# Mutating a nanobody against a molybdopterin-binding protein

The target was an oxidoreductase molybdopterin-binding domain-containing protein from Eubacterium.

Target sequence: MKIKTEDVSGAGLTTVCASFKKSRQAPENRKYTGVSFKRLAEYTGHSLSQESICVFKASDGFSIALTGEEAMDTEQCFIAVSEAGEALTLEAGKPYCMMLMLRDATSQRWCRYLDEVDIRE

Starting nanobody, numbered sequentially along the chain: QVQLQESGGGLVQAGGSLRLSCTTSGFTSSIEILSWFRQAPGEEREFVGAILPRVDYIDYADSVKGRFTISRDNAKNTFYLQMNSLKTEDTAVYYCAASDNVSVAIQLEEDYNYWGQGTQVTVSS

The predicted pose of the binder on its target:
């Protein structure tokens, strides 16, 4: 499943507030605009189950695996296209998406530069 | 008691091949992810590759992609790292690691709760 900003926008954007925290720094609350991963998967015609394994892959080689249960949790797994009112873009101006884990105490499982999700059954 | 044991390390010339083994025992729940990490002298431990056995998902670090292959033998509770086209830069202590939790950052050593002792691989020019 290739992750594209146009699909996130087409799926029906919402805005959430999440606590951005790097290690040893005070948390910052930021607004993120995007859609739950569950809604994005539905919009793009991809099926999941609670027993699925979803591997979220960044373009820089970072990967995080989630169960389908956690990936389908609309209050946890969120795909953002904007941060603090600004579109997520690379220095060259290319848009990208970011995966947030909204209920995590830290942002260590957040996946910046999200490129694709490999959904396995 | 959970145990991981690496074997198969040694001295090999550049361009050569070596196969590492990691034998797993004592797990009371399913192993959800198995990974290889390595640490060169004076360096931080780095990710080499991983397998998620439940779904046959395999990933590799860019530096080893195309040269290294991960595989399993379920009957022997063993997983392997086949290392081909070895370079002097591959010299390191190689560790196998495991998690019984699927919800992990695959490349982050902090997310693995079971570790082997390590096996030395030395690649000479």
């Amino acid at each position: 499943m290739k992750i594209k900003t146009e699909d996130v926008s087409g799926a029906g954007l919402t805005t959430v507030c999440a606590s951005f925290k790097k290690s040893r720094q005070a948390p910052e609350n930021r607004k993120y605009t995007g859609v739950s991963f569950k809604r994005l998967a539905e919009y793009t015609g991809h099926s999941l189950s609670q027993e699925s394994i979803c591997v979220f892959k960044a373009s820089d080689g970072f990967s995080i695996a989630l169960t389908g249960e956690e990936a389908m949790d609309t209050e946890q797994c969120f795909i953002a296209v904007s941060e603090a009112g600004e579109a997520l873009t690379l220095e060259a101006g290319k848009p990208y998406c970011m995966m947030l884990m909204l209920r995590d105490a830290t942002s260590q499982r957040w996946c910046r530069y999200l490129d694709e999700v490999d959904i396995r059954e | 008691q959970v145990q991981l044991q690496e074997s198969g390390g040694g001295l090999v010339q550049a361009g050569g091949s070596l196969r590492l083994s990691c034998t797993t025992s004592g797990f009371t729940s399913s192993i959800e992810i198995l990974s290889w990490f390595r640490q060169a002298p004076g360096e931080e431990r780095e990710f080499v590759g991983a397998i998620l056995p439940r779904v046959d998902y395999i990933d590799y670090a860019d530096s080893v992609k195309g040269r290294f292959t991960i595989s399993r033998d379920n009957a022997k509770n063993t997983f392997y790292l086949q290392m081909n086209s070895l370079k002097t830069e591959d010299t390191a202590v190689y560790y196998c690691a495991a998690s019984d939790n699927v919800s992990v950052a695959i490349q982050l050593e902090e997310d693995y709760n079971y570790w082997g002792q390590g096996t030395q691989v030395t690649v000479s020019s």

All structures and outcomes here were computed, so each verdict reflects a prediction and not a measurement.

## Step 1: I106→Q

Predicted affinity after I106→Q stood below that of the starting design, which remained the current lead. In the binder's CDR3 loop, I106 had formed a main-chain hydrogen bond with the backbone of target S63, and glutamine preserved it. Nearby, however, binder V104 lost its backbone pairing with target A65, and binder V102 left target T67. A new hydrogen bond from binder Y57 to target K57 apparently could not compensate. Isoleucine favors an extended backbone, so it may have helped align the loop with the target strand.

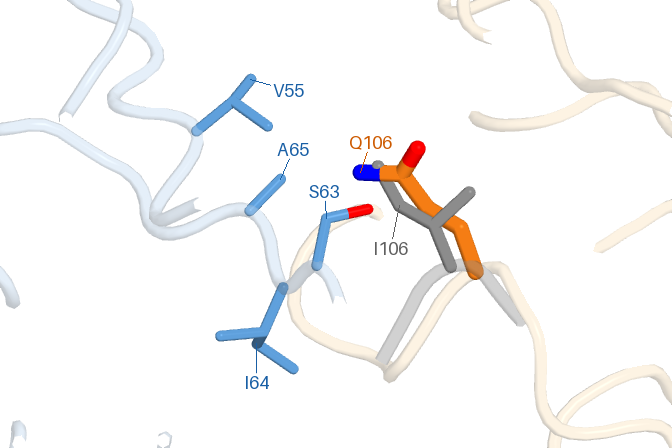
I106→Q with target V55, S63, I64 and A65, showing the old side chain in gray, the new one in orange and target residues in blue. Each close-up shows one of several predicted models, with close polar atoms joined by dashes; the text goes by what most predictions agree on, which may be fewer bonds.

## Step 2: S103→N

With S103→N present, the binder's modelled hold on the target tightened. The CDR3 serine had hydrogen-bonded to E70 in a target helix. Asparagine instead rested against target L66 and hydrogen-bonded to the side chain and backbone of target T67, while its own backbone bonded to target R109. Binder V102 also gained contact with target A65 and L66, although binder Q107 lost its bond to the backbone of target S63. The longer amide probably reached partners that serine could not. This design became the current lead.

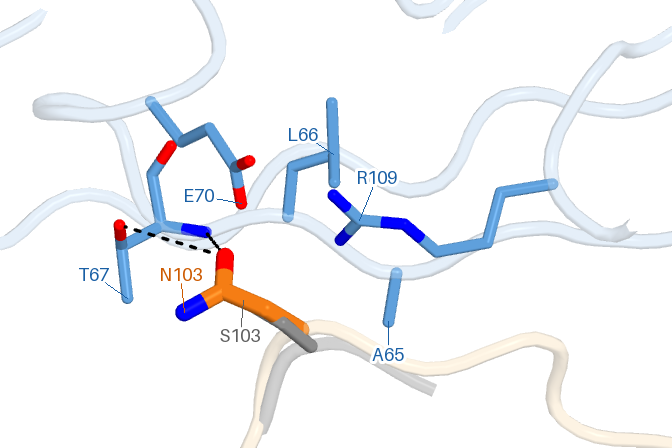
S103→N beside target A65, L66, T67, E70 and R109.

## Step 3: R54→W/V55→K

When R54→W/V55→K went into the binder's CDR2 loop, predicted affinity fell sharply. In the current lead, R54 hydrogen-bonded to the backbone of target E51 and lay against target I53, while binder V55 touched target I53 and R120. The variant could not be placed reliably on the target, leaving its contacts unknown. Trading a flexible hydrogen-bond donor for a bulky ring could have hurt, as could adding positive charge beside target R120. Neither mutation was kept.

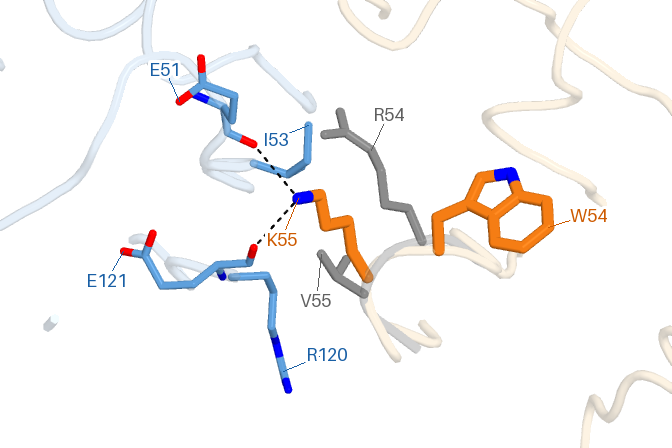
R54→W/V55→K near target E51, I53, R120 and E121.

## Step 4: D59→H/A105→L

D59→H/A105→L was predicted to impair binding severely and was discarded. In CDR2, D59 had only grazed target G61 and S63, whereas histidine hydrogen-bonded to S63. In CDR3, leucine kept alanine's contact with target F62 and added target I64 and Q108. Despite other gains, binder L108 left target F62, and the backbones of binder V55 and N103 lost their bonds to target R120 and R109, respectively. The new contacts may have displaced more useful ones, but neither mutation could be blamed individually.

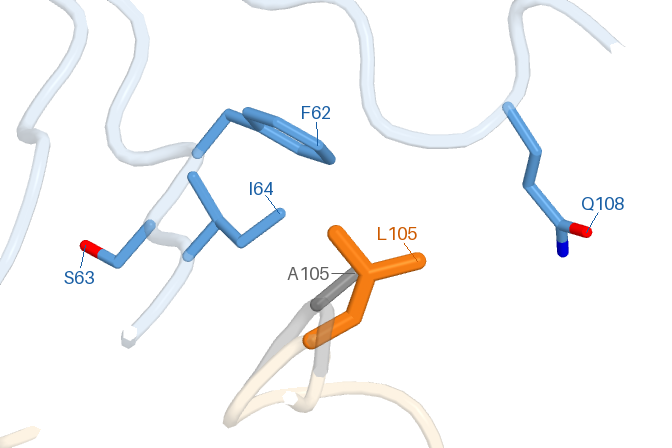
A105→L with target F62, S63, I64 and Q108.

## Step 5: D56→G/N103→R

The change was D56→G/N103→R, and the computed effect was a much looser hold. D56 in CDR2 had only brushed target R120, while binder N103 had engaged target L66, T67 and R109. No dependable bound arrangement emerged for the variant. Arginine was plausibly too long to reproduce asparagine's hydrogen bonds, and it would have brought positive charge near target R109. The current lead stayed unchanged.

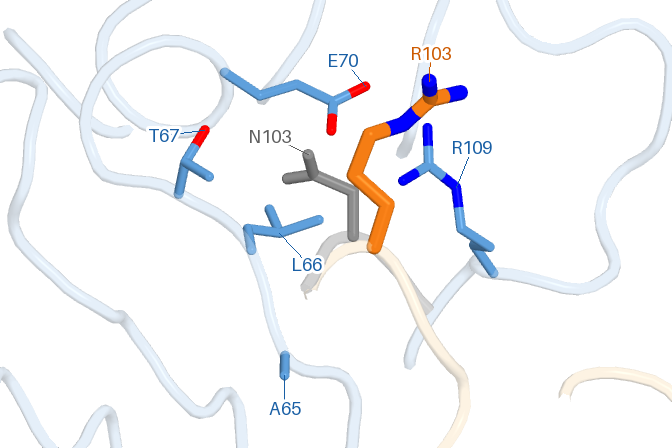
N103→R among target A65, L66, T67, E70 and R109.

## Step 6: N103→F/D111→N

Predicted affinity after N103→F/D111→N stood far below that of the current lead, and the pair was dropped. D111 in CDR3 had made no consistent contact with the target, and the variant's placement was too uncertain to interpret. A phenylalanine side chain could not supply the hydrogen bonds that binder N103 had made to target T67. That made position 103 the likelier cause, although removing the charge at 111 might have altered the loop indirectly.

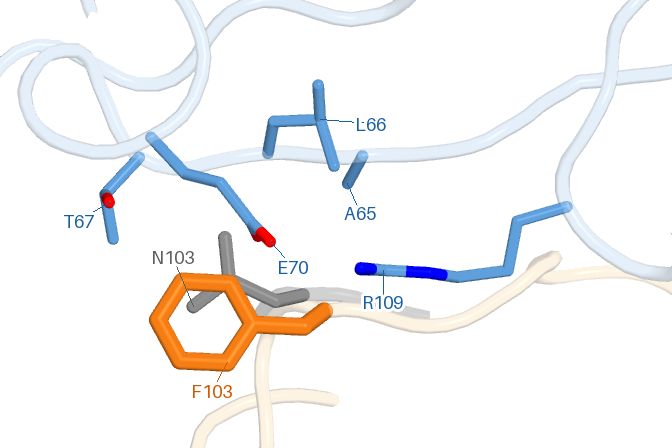
N103→F with target A65, L66, T67, E70 and R109.

## Step 7: Y57→D

With Y57→D present, the binder's predicted hold loosened greatly. This CDR2 tyrosine had lain across V55, D118 and R120 on the target's strands, and with aspartate the binder found no well-defined position. The mutation removed a broad aromatic surface and introduced negative charge near target D118, either of which could have contributed. As a lone substitution, it marked binder position 57 as sensitive. Tyrosine was retained.

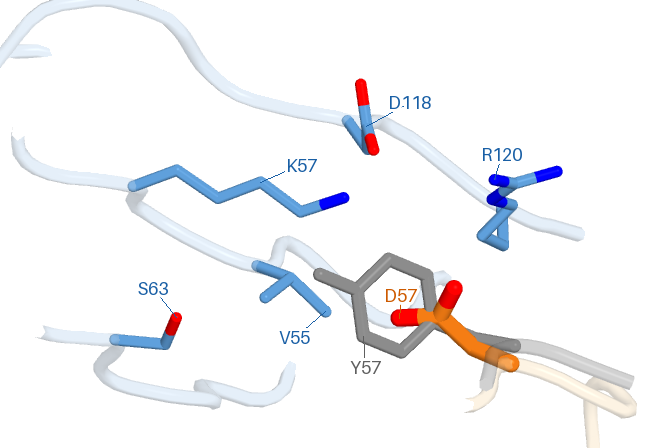
Y57→D beside target V55, K57, S63, D118 and R120.

## Step 8: L52→G/R54→Y

When L52→G/R54→Y was put into CDR2, computed affinity fell steeply, and the pair was rejected. Binder L52 had made only glancing contact with target I53, V55 and A65, while binder R54 had engaged target E51 and I53. The variant gave no trustworthy complex. Glycine may have made the loop too mobile, or tyrosine may have failed to replace arginine's bond to the target backbone. As in step 3, a second mutation obscured the effect of an aromatic residue at 54.

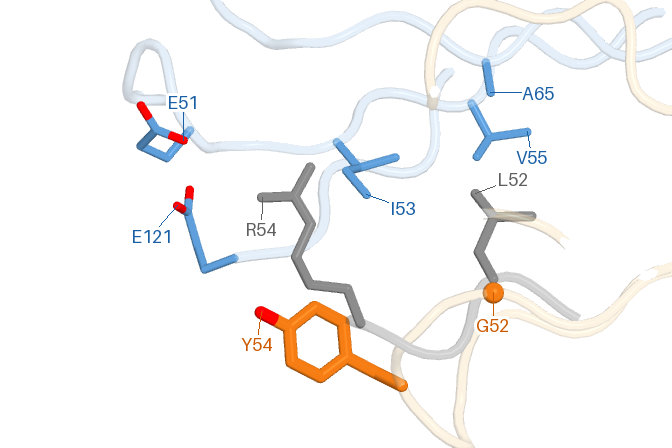
L52→G/R54→Y laid onto the earlier design's pose, with target E51, I53, V55, A65 and E121.

## Step 9: D56→G

D56→G made essentially no difference to predicted binding, so the current lead kept aspartate. Both residues only skimmed target R120, and binder Q107 regained its bond to the backbone of target S63. The side chain at 56 therefore seemed to contribute little. This also clarified step 5: since D56→G was tolerated alone, N103→R was the probable source of that large loss.

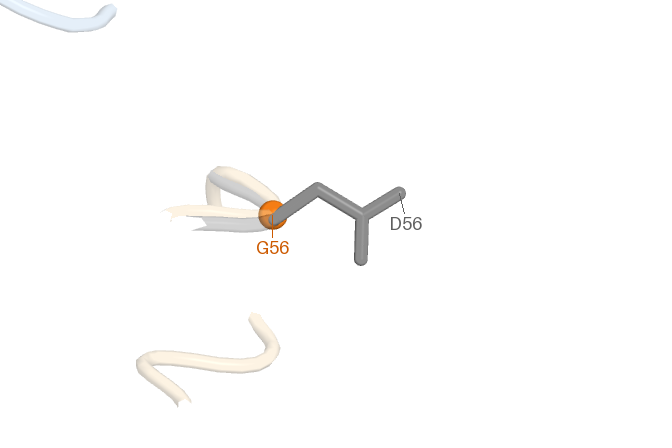
D56→G, with no target residue close enough to be drawn.

## Step 10: R54→K/L108→K

The change was R54→K/L108→K, and the modelled hold became looser. Lysine at binder position 54 kept the positive charge but lost arginine's contacts with target E51 and I53, suggesting that charge alone was insufficient there. In CDR3, K108 preserved leucine's contact with target F62 and added a hydrogen bond to the backbone of target Q108. Meanwhile, binder V102 withdrew from target A65 and L66, and binder I106 no longer packed against target S63. With losses in both loops, the cause remained unresolved. Neither mutation was carried forward.

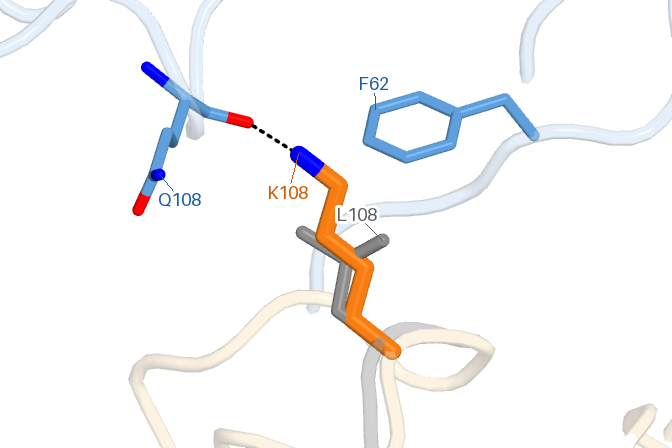
L108→K next to target F62 and Q108.

## Step 11: V104→I/A105→R

Predicted affinity after V104→I/A105→R stood above that of the current lead, which this variant replaced. Binder position 104 kept its backbone pairing with target A65, an interaction open to either side chain. At 105, alanine's contact with target F62 gave way to arginine lying along target I64 and Q108. Binder Q107 gained packing and hydrogen bonds with target S63, while binder I106 lost its packing there and binder N103 lost its bond to target R109. Arginine's reach may have helped, but the two mutations were not tested separately.

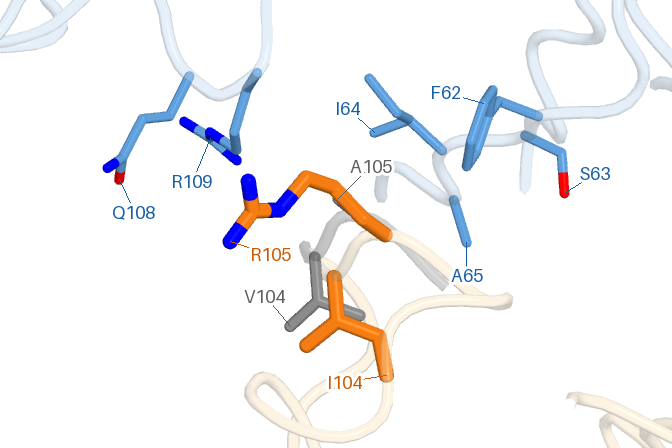
V104→I/A105→R with target F62, S63, I64, A65, Q108 and R109.

## Step 12: V55→K

With V55→K present, the binder's computed hold loosened, and valine stayed. Lysine maintained the contacts with target I53 and R120, reached target E121, and hydrogen-bonded to the backbones of target E51 and E121. However, binder R54 lost its grip on target E51 and I53, and binder L108 left target F62. The lysine may have competed with its positively charged neighbor for the same stretch of backbone, so that its new bonds came at a net cost.

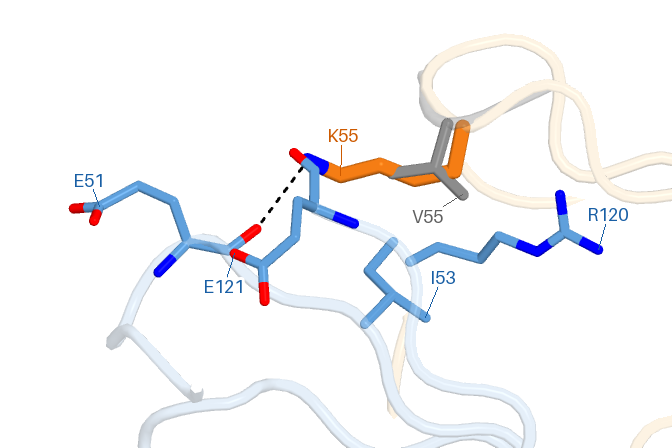
V55→K beside target E51, I53, R120 and E121.

## Step 13: V55→N/R105→K

When V55→N/R105→K went into the binder, predicted affinity dropped a long way. N55 still touched target I53 and R120. K105 kept contact with target I64, added F62, and hydrogen-bonded to the backbone of Q108, against which arginine had packed. Elsewhere, binder R54 lost its bond to target E51, and binder V102 parted from target A65 and L66. A polar amide may have suited target I53 poorly, but the contacts did not readily explain so large a loss. The pair was discarded.

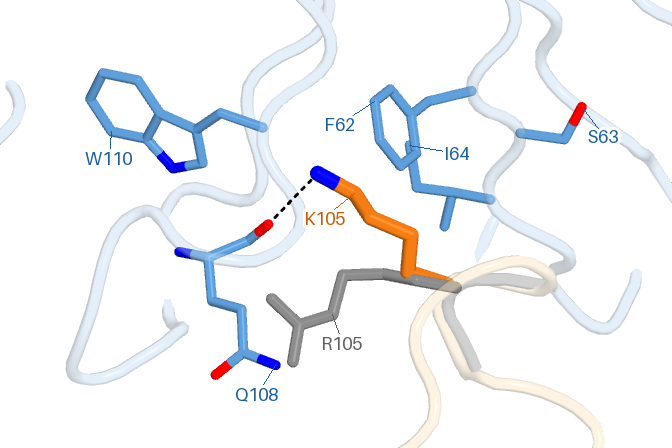
R105→K near target F62, S63, I64, Q108 and W110.

## Step 14: V102→P/I104→V

V102→P/I104→V was predicted to improve binding and gave the new current lead. Binder V102 had touched target I53, A65, L66 and T67, whereas proline touched only T67. Position 104 returned to valine with its backbone bond to target A65 intact, and binder I106 lost contact with that same alanine. These sparser contacts did not explain the gain. Proline restricts the backbone and might have held CDR3 nearer its bound shape, although the restored valine could also have contributed.

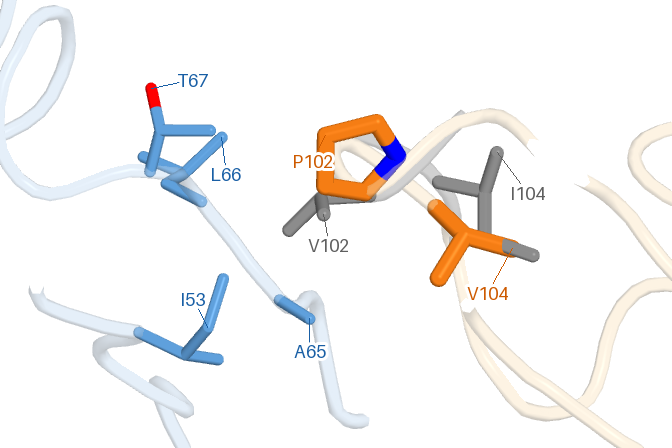
V102→P/I104→V with target I53, A65, L66 and T67.

## Step 15: V55→K/R105→H

The change was V55→K/R105→H, and the predicted hold was far looser, so neither was kept. Binder K55 again bonded to the backbones of target E51 and E121, and binder R54 again lost its bond to E51. Histidine retained arginine's packing against target I64 and R109 but not F62 or Q108, though it bonded to the Q108 backbone. Binder Y57 gained contact with target K57, while binder D56 and Q107 lost bonds to target R120 and G61, respectively. The drop exceeded that in step 12, hinting at a cost from histidine, although the parent designs differed.

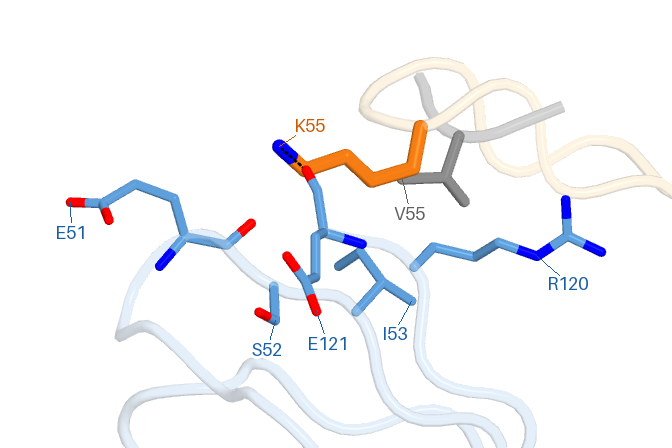
V55→K among target E51, S52, I53, R120 and E121.

## Step 16: D59→G/P102→K

Computed affinity after D59→G/P102→K stood below that of the current lead, and the pair was rejected. Glycine gave up binder D59's faint contact with target K57, and lysine rested on target T67 as proline had. Such small contact changes left the outcome unexplained. Both substitutions allowed more backbone freedom, which might have made the loops costlier to order on binding.

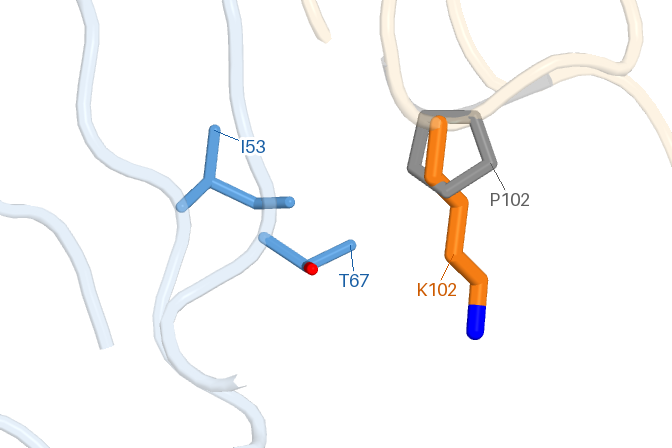
P102→K beside target I53 and T67.

## Step 17: V55→I

With V55→I present, the binder's modelled hold loosened, and valine was retained. Isoleucine still lay against target I53 and R120 and gained a main-chain hydrogen bond to R120, but lost valine's contact with target E121. The contacts offered no clear cause. Since both this slightly larger hydrophobic residue and lysine fared worse as single mutations, the site seemed to prefer valine's compact shape.

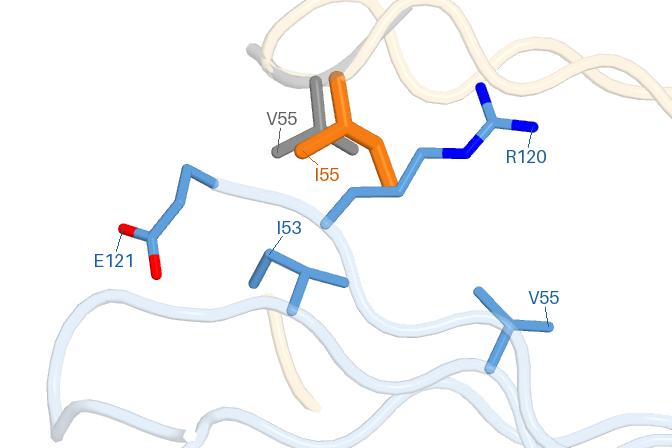
V55→I in the binder, with target I53, V55, R120 and E121.

## The final design and what the target wanted

The best design came from step 14. It differed from the start by V102→P/S103→N/A105→R and was predicted to bind far better, with a confidently modelled interface.

Final sequence: QVQLQESGGGLVQAGGSLRLSCTTSGFTSSIEILSWFRQAPGEEREFVGAILPRVDYIDYADSVKGRFTISRDNAKNTFYLQMNSLKTEDTAVYYCAASDNPNVRIQLEEDYNYWGQGTQVTVSS

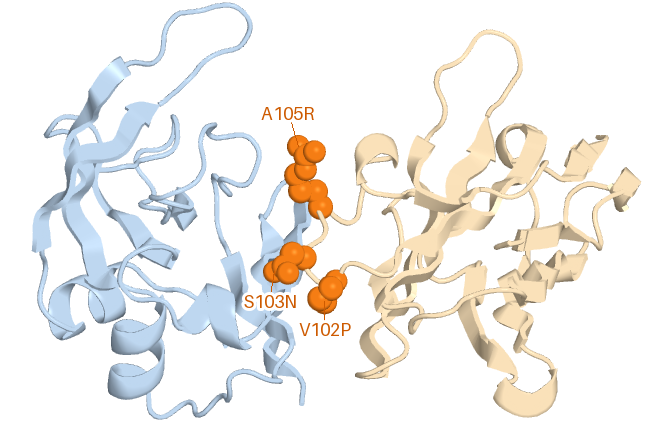
The whole final complex, with the target in pale blue, the binder in pale orange and side chains that differ from the start as orange spheres.

The predictions favored a CDR3 running alongside the target strand from G61 to T67, with the backbones of binder V104 and I106 paired to target A65 and S63. Beta-branched side chains appeared to suit those positions. The clearest single gain was asparagine at binder position 103, a modest polar side chain that met target L66 and T67. Proline at 102 and arginine at 105 were also favored, though each arrived with another mutation. That arginine spread across target F62, I64, Q108 and R109, while binder Q107 hydrogen-bonded to target G61 and S63 and joined binder L108 against target F62.

In CDR2, the predictions favored arginine at 54 to reach the backbone of target E51, compact valine at 55 against target I53 and R120, and aromatic tyrosine at 57 over target V55, D118 and R120. The side chain at 56 appeared dispensable.

The binder substitutions most clearly disfavored were aspartate at 57, lysine or isoleucine at 55, and glutamine at 106. Paired mutations also argued against large residues at 103 and, less directly, against replacing R54 or R105. Added hydrogen bonds often failed to raise predicted affinity when established contacts were lost alongside them.